Nanobody design against an ABM domain-containing protein from Chloroflexota

Target sequence: MSEPIIFITTSQIEAGALDKCKDAFFKSVEFLEANGPQLLAAVCVDENELRAHSIQVHQDSESILAHWQLSDPYMRDVMQYLTTTRVDFYGQPNESVMEGMRRLSSQGTVISVTPRLVGFIRLSDKQ

Starting nanobody, numbered sequentially along the chain: EVQLVESGGGVVQPGGSLRLSCVASRIGYKLQIMAWYRQTPGNQRDWLATILPGGSATYADSVKGRFTVSRDNAKNTVYLQMNSLRPEDTALYYCRDIRKNYWGQGTLVTVSS

Folding the sequences together gives this model.
């Protein structure tokens, strides 16, 4: 079994777009909870700095790729209101994930990969 | 827990074709985001293809053009059509429900002269 991958996307919300950005995030997360493959998705917002962090945990790289394929319209909706400044992977995403991230990112987006040293996830029983 | 069940494996000569099937053991369990993998002894499972509920599919470069994943929603079944088989395709083939991380026990494909 592959080790889980955490990725965190950090974005700057456009001035004046906070409420619309939050609405788009709510719709996206609602869709992901019902349909998506991730083990965890959370969006955290610093409203004073207009900075958003999207935090996801996936079982493996194929889960990330499926998420991107499934969620494209929702990601496009959110991206109207923010600019992604960095994406941090914790774990070992495969080359397909890294190629997809480079294609999805604008020039100037910082992308980092930090391999896992140790950790665990507690999974609920089947729902 | 739901078990996935692969079938359709067997022995075939190089250049031949096989179609694998994947179903769920529990009546009423609807297959969702499904993938195919293969594994040779001593190696990790290699991802081959993913198919979304709506039928959209993606493929590993190693099988593009030779393998096709498809689904029949009326039968709640996912398929892997394998054409132009090579000895290197010899492996145990698994289907996986990516969302729930359910796996089957695999079906063996042997490609030999």
């Amino acid at each position: 079994m592959s080790e889980p991958i955490i990725f965190i996307t950090t974005s700057q919300i456009e001035a004046g777009a906070l409420d619309k950005c939050k609405d788009a995030f709510f719709k996206s997360v609602e869709f992901l909870e019902a349909n998506g493959p991730q083990l965890l998705a959370a969006v955290c917002v610093d409203e004073n700095e207009l900075r958003a962090h999207s935090i996801q945990v996936h079982q493996d790289s194929e889960s990330i790729l499926a998420h991107w394929q499934l969620s494209d319209p929702y990601m496009r909706d959110v991206m109207q209101y923010l600019t992604t400044t960095r994406v941090d992977f914790y774990g070992q995403p495969n080359e397909s994930v890294m190629e997809g991230m480079r294609r999805l990112s604008s020039q100037g987006t910082v992308i980092s990969v930090t391999p896992r040293l140790v950790g665990f996830i507690r999974l609920s029983d089947k729902q | 827990e739901v078990q996935l069940v692969e079938s359709g494996g067997g022995v075939v000569q190089p250049g031949g074709s096989l179609r694998l099937s994947c179903v769920a053991s529990r009546i009423g369990y609807k297959l969702q985001i499904m993938a195919w993998y293969r594994q040779t002894p001593g190696n990790q499972r290699d991802w081959l293809a993913t198919i979304l509920p709506g039928g959209s599919a993606t493929y590993a470069d190693s099988v593009k053009g030779r393998f096709t994943v498809s689904r029949d929603n009326a039968k709640n079944t996912v398929y892997l059509q394998m054409n132009s088989l090579r000895p290197e395709d010899t492996a145990l083939y698994y289907c996986r429900d990516i969302r729930k991380n359910y796996w089957g026990q695999g079906t063996l494909v042997t490609v030999s002269s």

All structures and outcomes here are computed predictions, and none has been tested by experiment.

Mutant 1. R99F and N101F modify the binder's CDR3, and its predicted affinity for the target falls sharply. In the starting design, Arg99 hydrogen-bonds to the backbone of target Glu33, Ala34 and Gly36 and rests against Asn35, Gly36 and Pro37, while binder Asn101 lies against target Gln59. With both phenylalanines, the binder has no reliable placement. Two bulky rings may fit this largely polar patch poorly, though their effects cannot be separated. The starting design remains the running best.

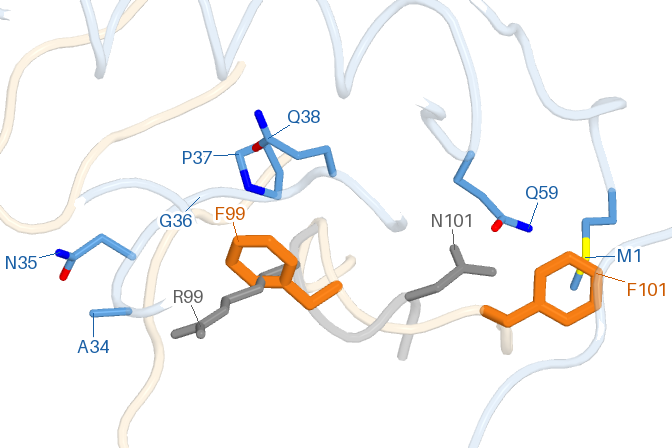
R99F and N101F laid onto the earlier design's pose near target Asn35, Gly36, Pro37 and Gln59, with old side chains gray, new ones orange and target residues blue. Here and below, any dashes link polar atoms that lie close in one sampled model; a bond that most other predictions lack is treated as absent in the text.

Mutant 2. The T58I mutant is dropped, as it is predicted to bind worse. Thr58, in CDR2, only grazes target Gln69, and with isoleucine the docking becomes uncertain. The edit trades a hydroxyl for extra hydrocarbon beside a polar amide, but so faint a contact does little to explain the loss.

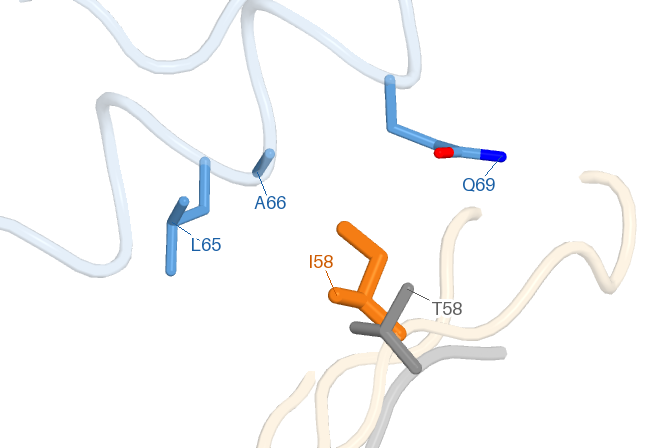
T58I beside target Leu65, Ala66 and Gln69.

Mutant 3. The R96E and I98L mutant is expected to lose much of its affinity and is set aside. In CDR3, Arg96 forms a salt bridge with target Asp60, and Ile98 sits against target Ser63. No dependable complex emerges for the mutant. Putting a negative charge near Asp60 and Glu62 is the likelier cause, although leucine's different branching may also matter.

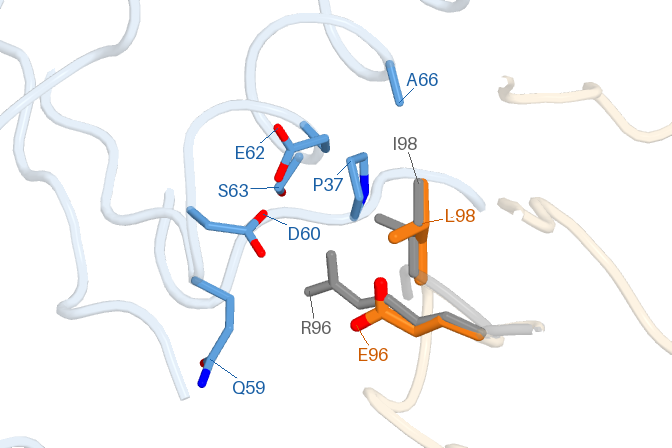
R96E and I98L laid onto the earlier design's pose near target Asp60, Glu62 and Ser63.

Mutant 4. With T50I and R99G, predicted affinity rises, and this mutant becomes the running best. Thr50, in CDR2, has no lasting contact, whereas Ile50 packs against Glu62 and Leu65 on a target helix. Gly99 gives up the arginine's hydrogen bonds and just brushes target Pro37. Elsewhere, framework Trp47 reaches target Leu65 and binder Arg96 adds a salt bridge to target Glu62, while binder Asp61 comes near the like-charged target Glu99. Better packing on the helix seems to outweigh both that repulsion and the lost loop contacts.

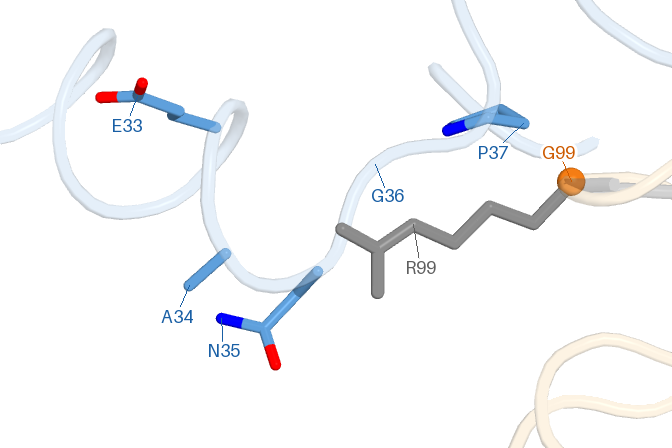
R99G beside the target stretch from Glu33 to Pro37.

Mutant 5. The R96K and K100R mutant is discarded, with far weaker predicted binding. Arg96 bridges target Asp60 and Glu62, while its CDR3 neighbor Lys100 has no consistent partner. Both edits preserve charge, yet the binder no longer settles in a clear position. Lysine may be unable to span the acids as arginine's broad guanidinium group does, but K100R could share the blame.

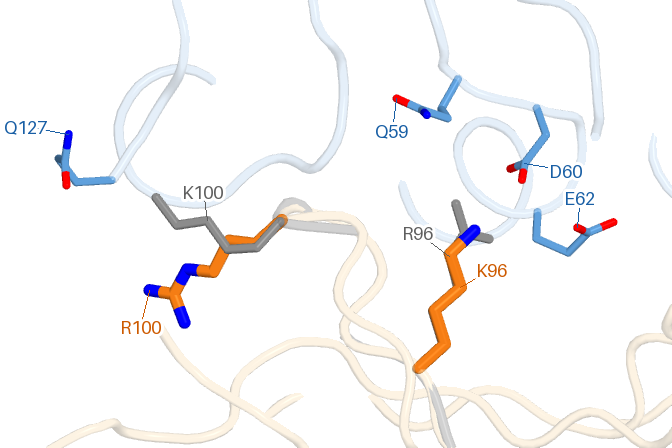
R96K and K100R laid onto the earlier design's pose near target Gln59, Asp60 and Glu62.

Mutant 6. The I98Q and K100S mutant is predicted to lose a great deal of affinity, so the running best stands. Binder Ile98 packs against target Glu62 and Ser63, and Lys100 makes no regular contact. The mutant's binding mode is unresolved. Glutamine may replace the compact isoleucine poorly, and removing a positive charge may hurt near this acidic surface.

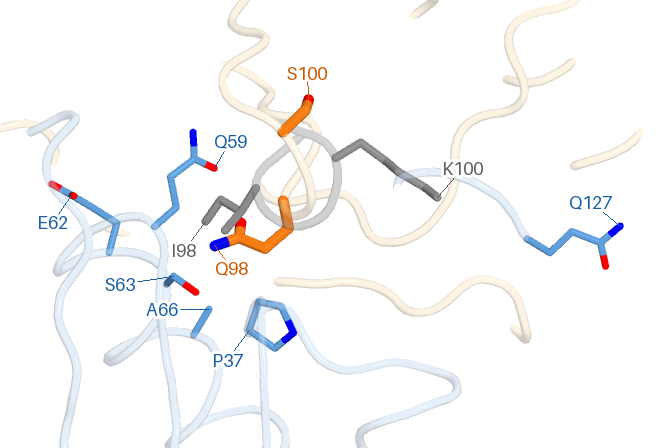
I98Q and K100S with target Pro37, Gln59, Glu62 and Ser63.

Mutant 7. I50T restores the binder's original threonine, and computed affinity falls. Ile50's packing on target Glu62 and Leu65 gives way to a glancing contact with Ala66. Binder Trp47 loses target Leu65, and a hydrogen bond from binder Thr58 to target Gln69 disappears. The Asp61 repulsion goes too, without making up the difference. Because Gly99 stays in place, this comparison shows that isoleucine itself helps, probably by extending the nonpolar surface beside Trp47. Ile50 is retained.

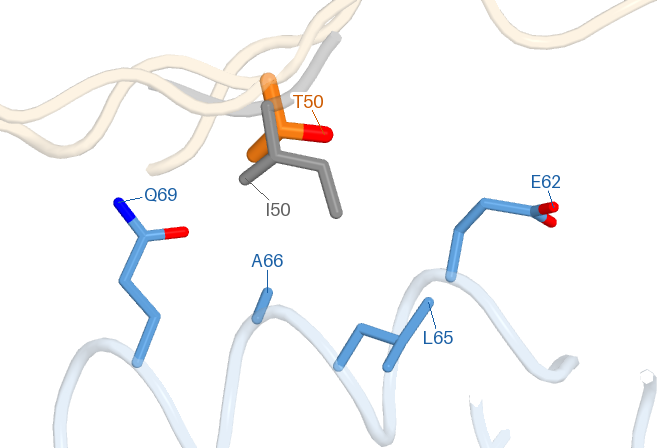
I50T facing target Glu62, Leu65, Ala66 and Gln69.

Mutant 8. The P53L mutant is rejected, as modelled binding is much weaker. Pro53, in CDR2, has no persistent target contact, yet leucine leaves the complex poorly defined. The contacts do not explain this, but proline restricts the backbone and may hold the loop in a useful shape.

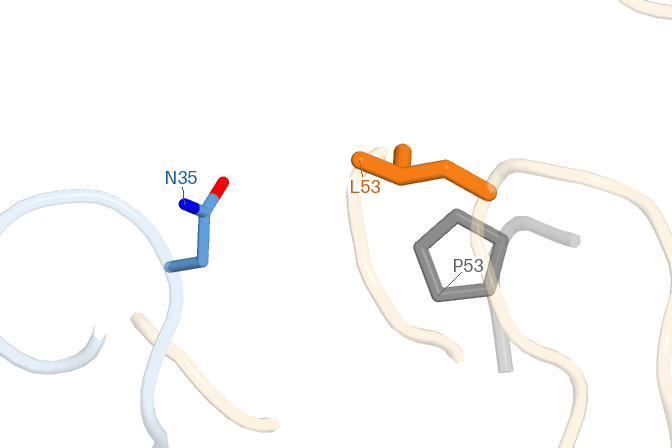
P53L with target Asn35.

Mutant 9. The L52V mutant is expected to gain affinity and takes over as the running best. In CDR2, Val52 packs against target Gln69 and Leu70, just as leucine does. The differences lie nearby: binder Ile50 now reaches target Ala66, and binder Thr58 packs against Gln69, although Thr58 and the backbone of binder Ser56 lose hydrogen bonds to that glutamine. The shorter side chain plausibly lets the loop sit more snugly on the helix.

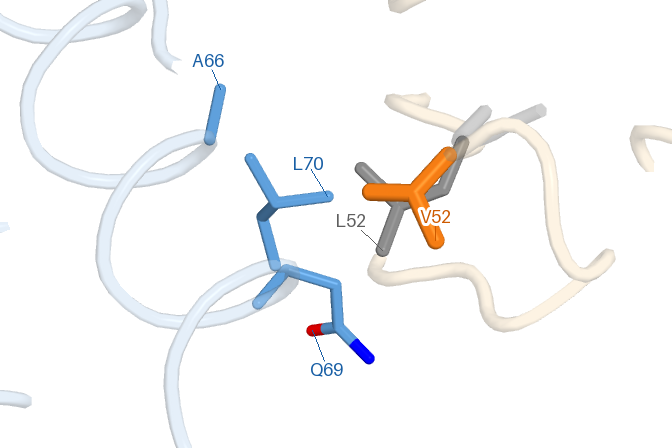
L52V facing target Ala66, Gln69 and Leu70.

Mutant 10. I50N and V52W alter CDR2, and predicted affinity drops steeply, so neither is kept. Ile50 covers target Glu62, Leu65 and Ala66, and Val52 covers Gln69 and Leu70. The mutant finds no convincing fit. Asparagine brings a polar amide to a largely nonpolar contact, and tryptophan probably crowds a site that suits valine. Either could be responsible.

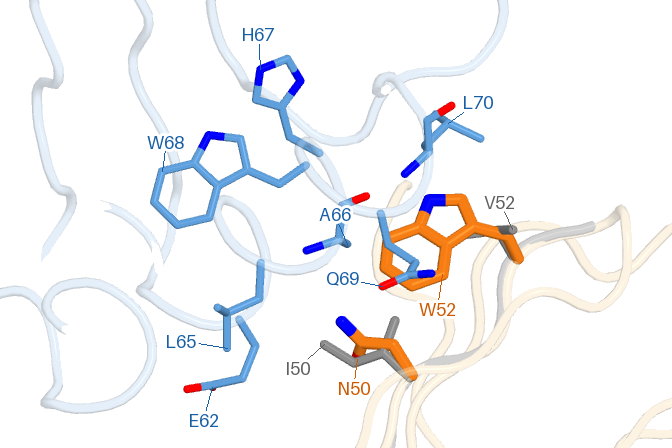
I50N and V52W laid onto the earlier design's pose along the target helix from Glu62 to Leu70.

Mutant 11. The S56N mutant is dropped, with weaker predicted binding. Ser56, in CDR2, both hydrogen-bonds to and packs against target Gln69, while Asn56 hardly meets it. Asparagine can also form hydrogen bonds, but in this version of the loop its amide seems poorly positioned to do so.

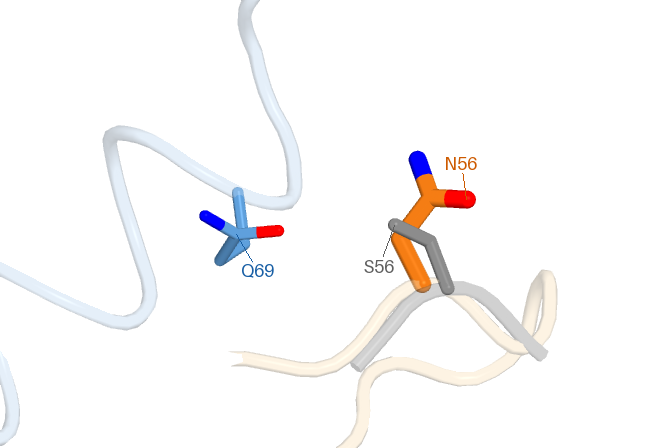
S56N beside target Gln69.

Mutant 12. The S56T mutant is expected to lose substantial affinity and is not carried forward. Binder Thr56 still packs against target Gln69 but lacks serine's hydrogen bond. Binder Thr58 regains its own bond to Gln69, while Val52 loses that residue and Trp47 loses its contact with target Ser96. The added methyl group may nudge the loop out of register.

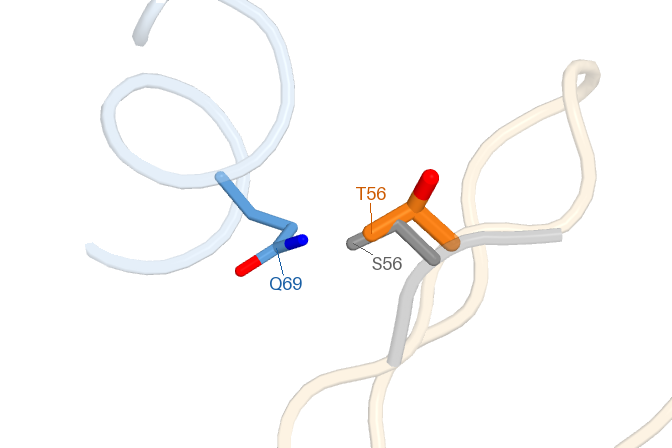
S56T beside target Gln69.

Mutant 13. With A57L and T58R in CDR2, computed affinity falls a long way, and the running best is unchanged. Leu57, like alanine, only skims target Gln69. Arg58 keeps threonine's packing on Gln69 and extends to Leu65, but binder Ser56 loses its hydrogen bond to Gln69 and binder Trp47 parts from target Ser96. The larger side chains may gain reach by displacing their neighbors, though neither can be singled out.

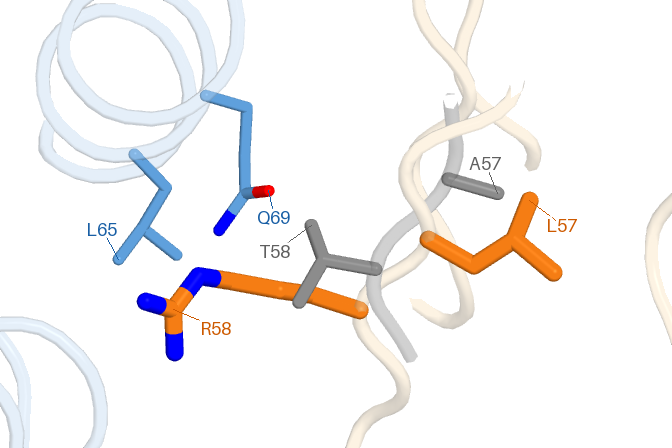
A57L and T58R with target Leu65 and Gln69.

Mutant 14. The S56N and A57M mutant is kept as the new running best, with stronger predicted binding. Binder Ser56 hydrogen-bonds to target Gln69, and Asn56 now bonds to that residue's backbone while still packing against it. Met57 has no more than alanine's marginal contact with Gln69. Since S56N alone is unfavorable in mutant 11, methionine makes the difference in this pairing, perhaps by shaping the loop so that the amide can reach. A57M is not tested by itself.

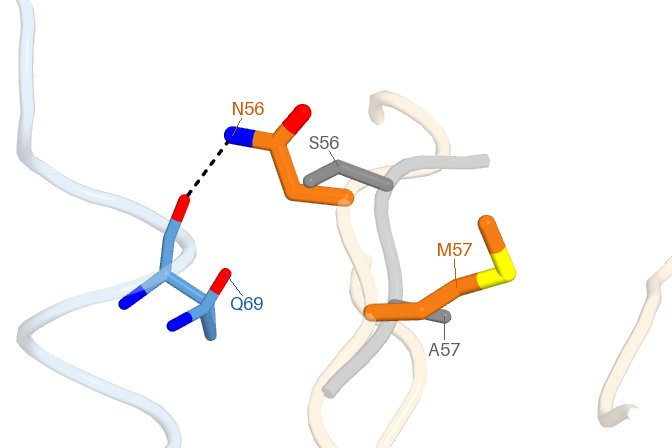
S56N and A57M beside target Gln69.

Mutant 15. The I50T mutant, made this time on the updated CDR2, is predicted to lose affinity heavily and is discarded. Binder Ile50 packs against target Glu62, Leu65 and Ala66, and with threonine the binder's position becomes unclear. As in mutant 7, the smaller, more polar side chain appears unable to fill this space.

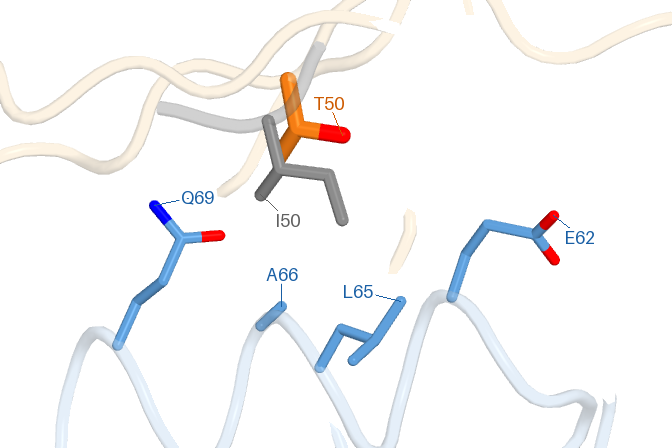
I50T with target Glu62, Leu65, Ala66 and Gln69.

Mutant 16. P53L and M57A modify CDR2, and predicted affinity falls markedly, so both are left behind. Pro53 lightly touches target Leu70, whereas Leu53 has no stable contact. Position 57 stays at the fringe of target Gln69, but binder Asn56 loses its bond to the Gln69 backbone. This fits a supporting role for Met57, although P53L is damaging on its own in mutant 8 and could account for the decline.

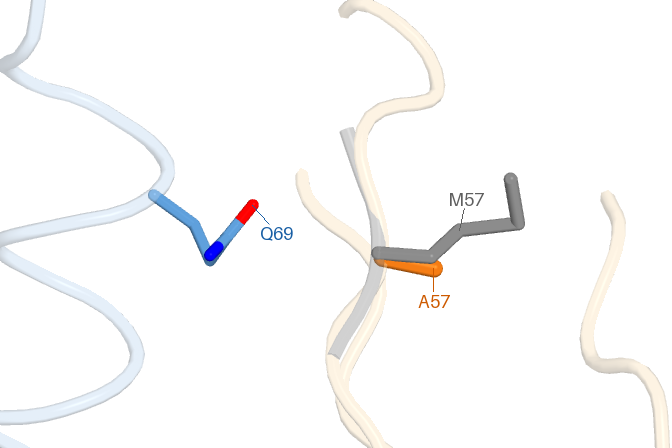
M57A beside target Gln69.

Mutant 17. The I33S and I50K mutant is dropped, as it is predicted to bind far worse. Ile33, in CDR1, rests on target Pro37, and binder Ile50 on target Glu62, Leu65 and Ala66. The mutant yields no trustworthy arrangement. Serine offers proline little nonpolar surface, and lysine, despite the nearby Glu62, would probably bury a charge against Leu65 and Ala66. Their shares of the loss are unknown.

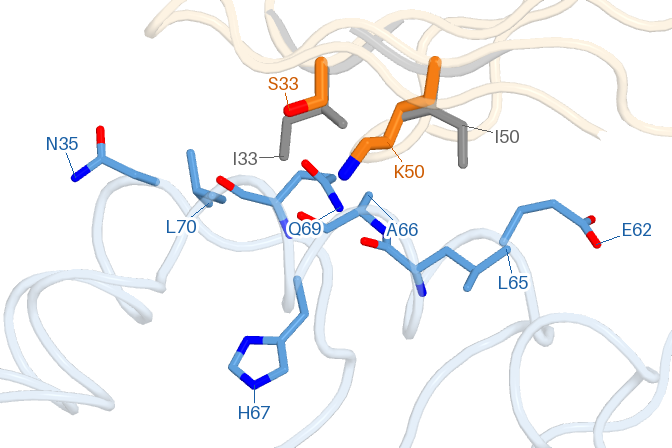
I33S and I50K laid onto the earlier design's pose near target Asn35, Glu62, Leu65 and Ala66.

The best design overall is mutant 14, which carries T50I, L52V, S56N, A57M and R99G. Its interface is confidently modelled, and it is predicted to bind far better than the starting design.

Final sequence: EVQLVESGGGVVQPGGSLRLSCVASRIGYKLQIMAWYRQTPGNQRDWLAIIVPGGNMTYADSVKGRFTVSRDNAKNTVYLQMNSLRPEDTALYYCRDIGKNYWGQGTLVTVSS

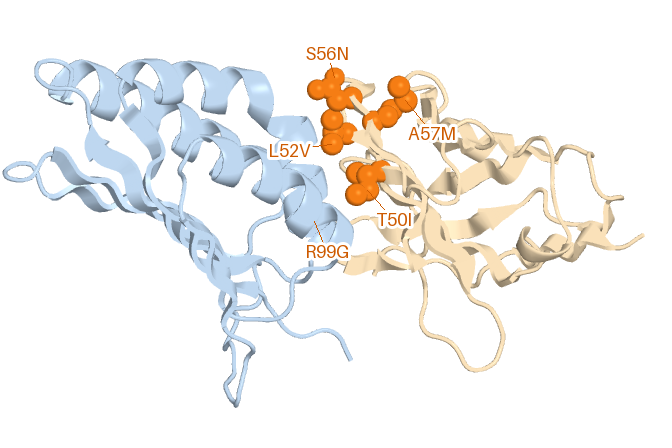
The final complex, with the target pale blue, the binder pale orange and side chains that differ from the start as orange spheres.

Against this target, the predictions favor compact nonpolar packing along the helix from Glu62 to Leu70. Binder position 50 does best with isoleucine, next to Trp47, and position 52 with valine. Around target Gln69, they favor a small polar Thr58 and either Ser56 or, better, Asn56 paired with Met57, with Pro53 retained in the loop.

At the acidic end of the site, the favored binder has Arg96 bridging target Asp60 and Glu62, Tyr37 hydrogen-bonding to Glu62 and Ile98 packing on Glu62 and Ser63. Binder Ile33 on target Pro37 and Asn101 on target Gln59 complete the interface, while Arg99's hydrogen bonds prove dispensable alongside Ile50.

The single edits argue against threonine at 50 or 56, leucine at 53 and isoleucine at 58. With less certainty, because they come from paired edits, the predictions also disfavor replacing Arg96 even with lysine, polar residues at 33 or 98, asparagine or lysine at 50, arginine at 58, and large aromatic rings at 52, 99 or 101.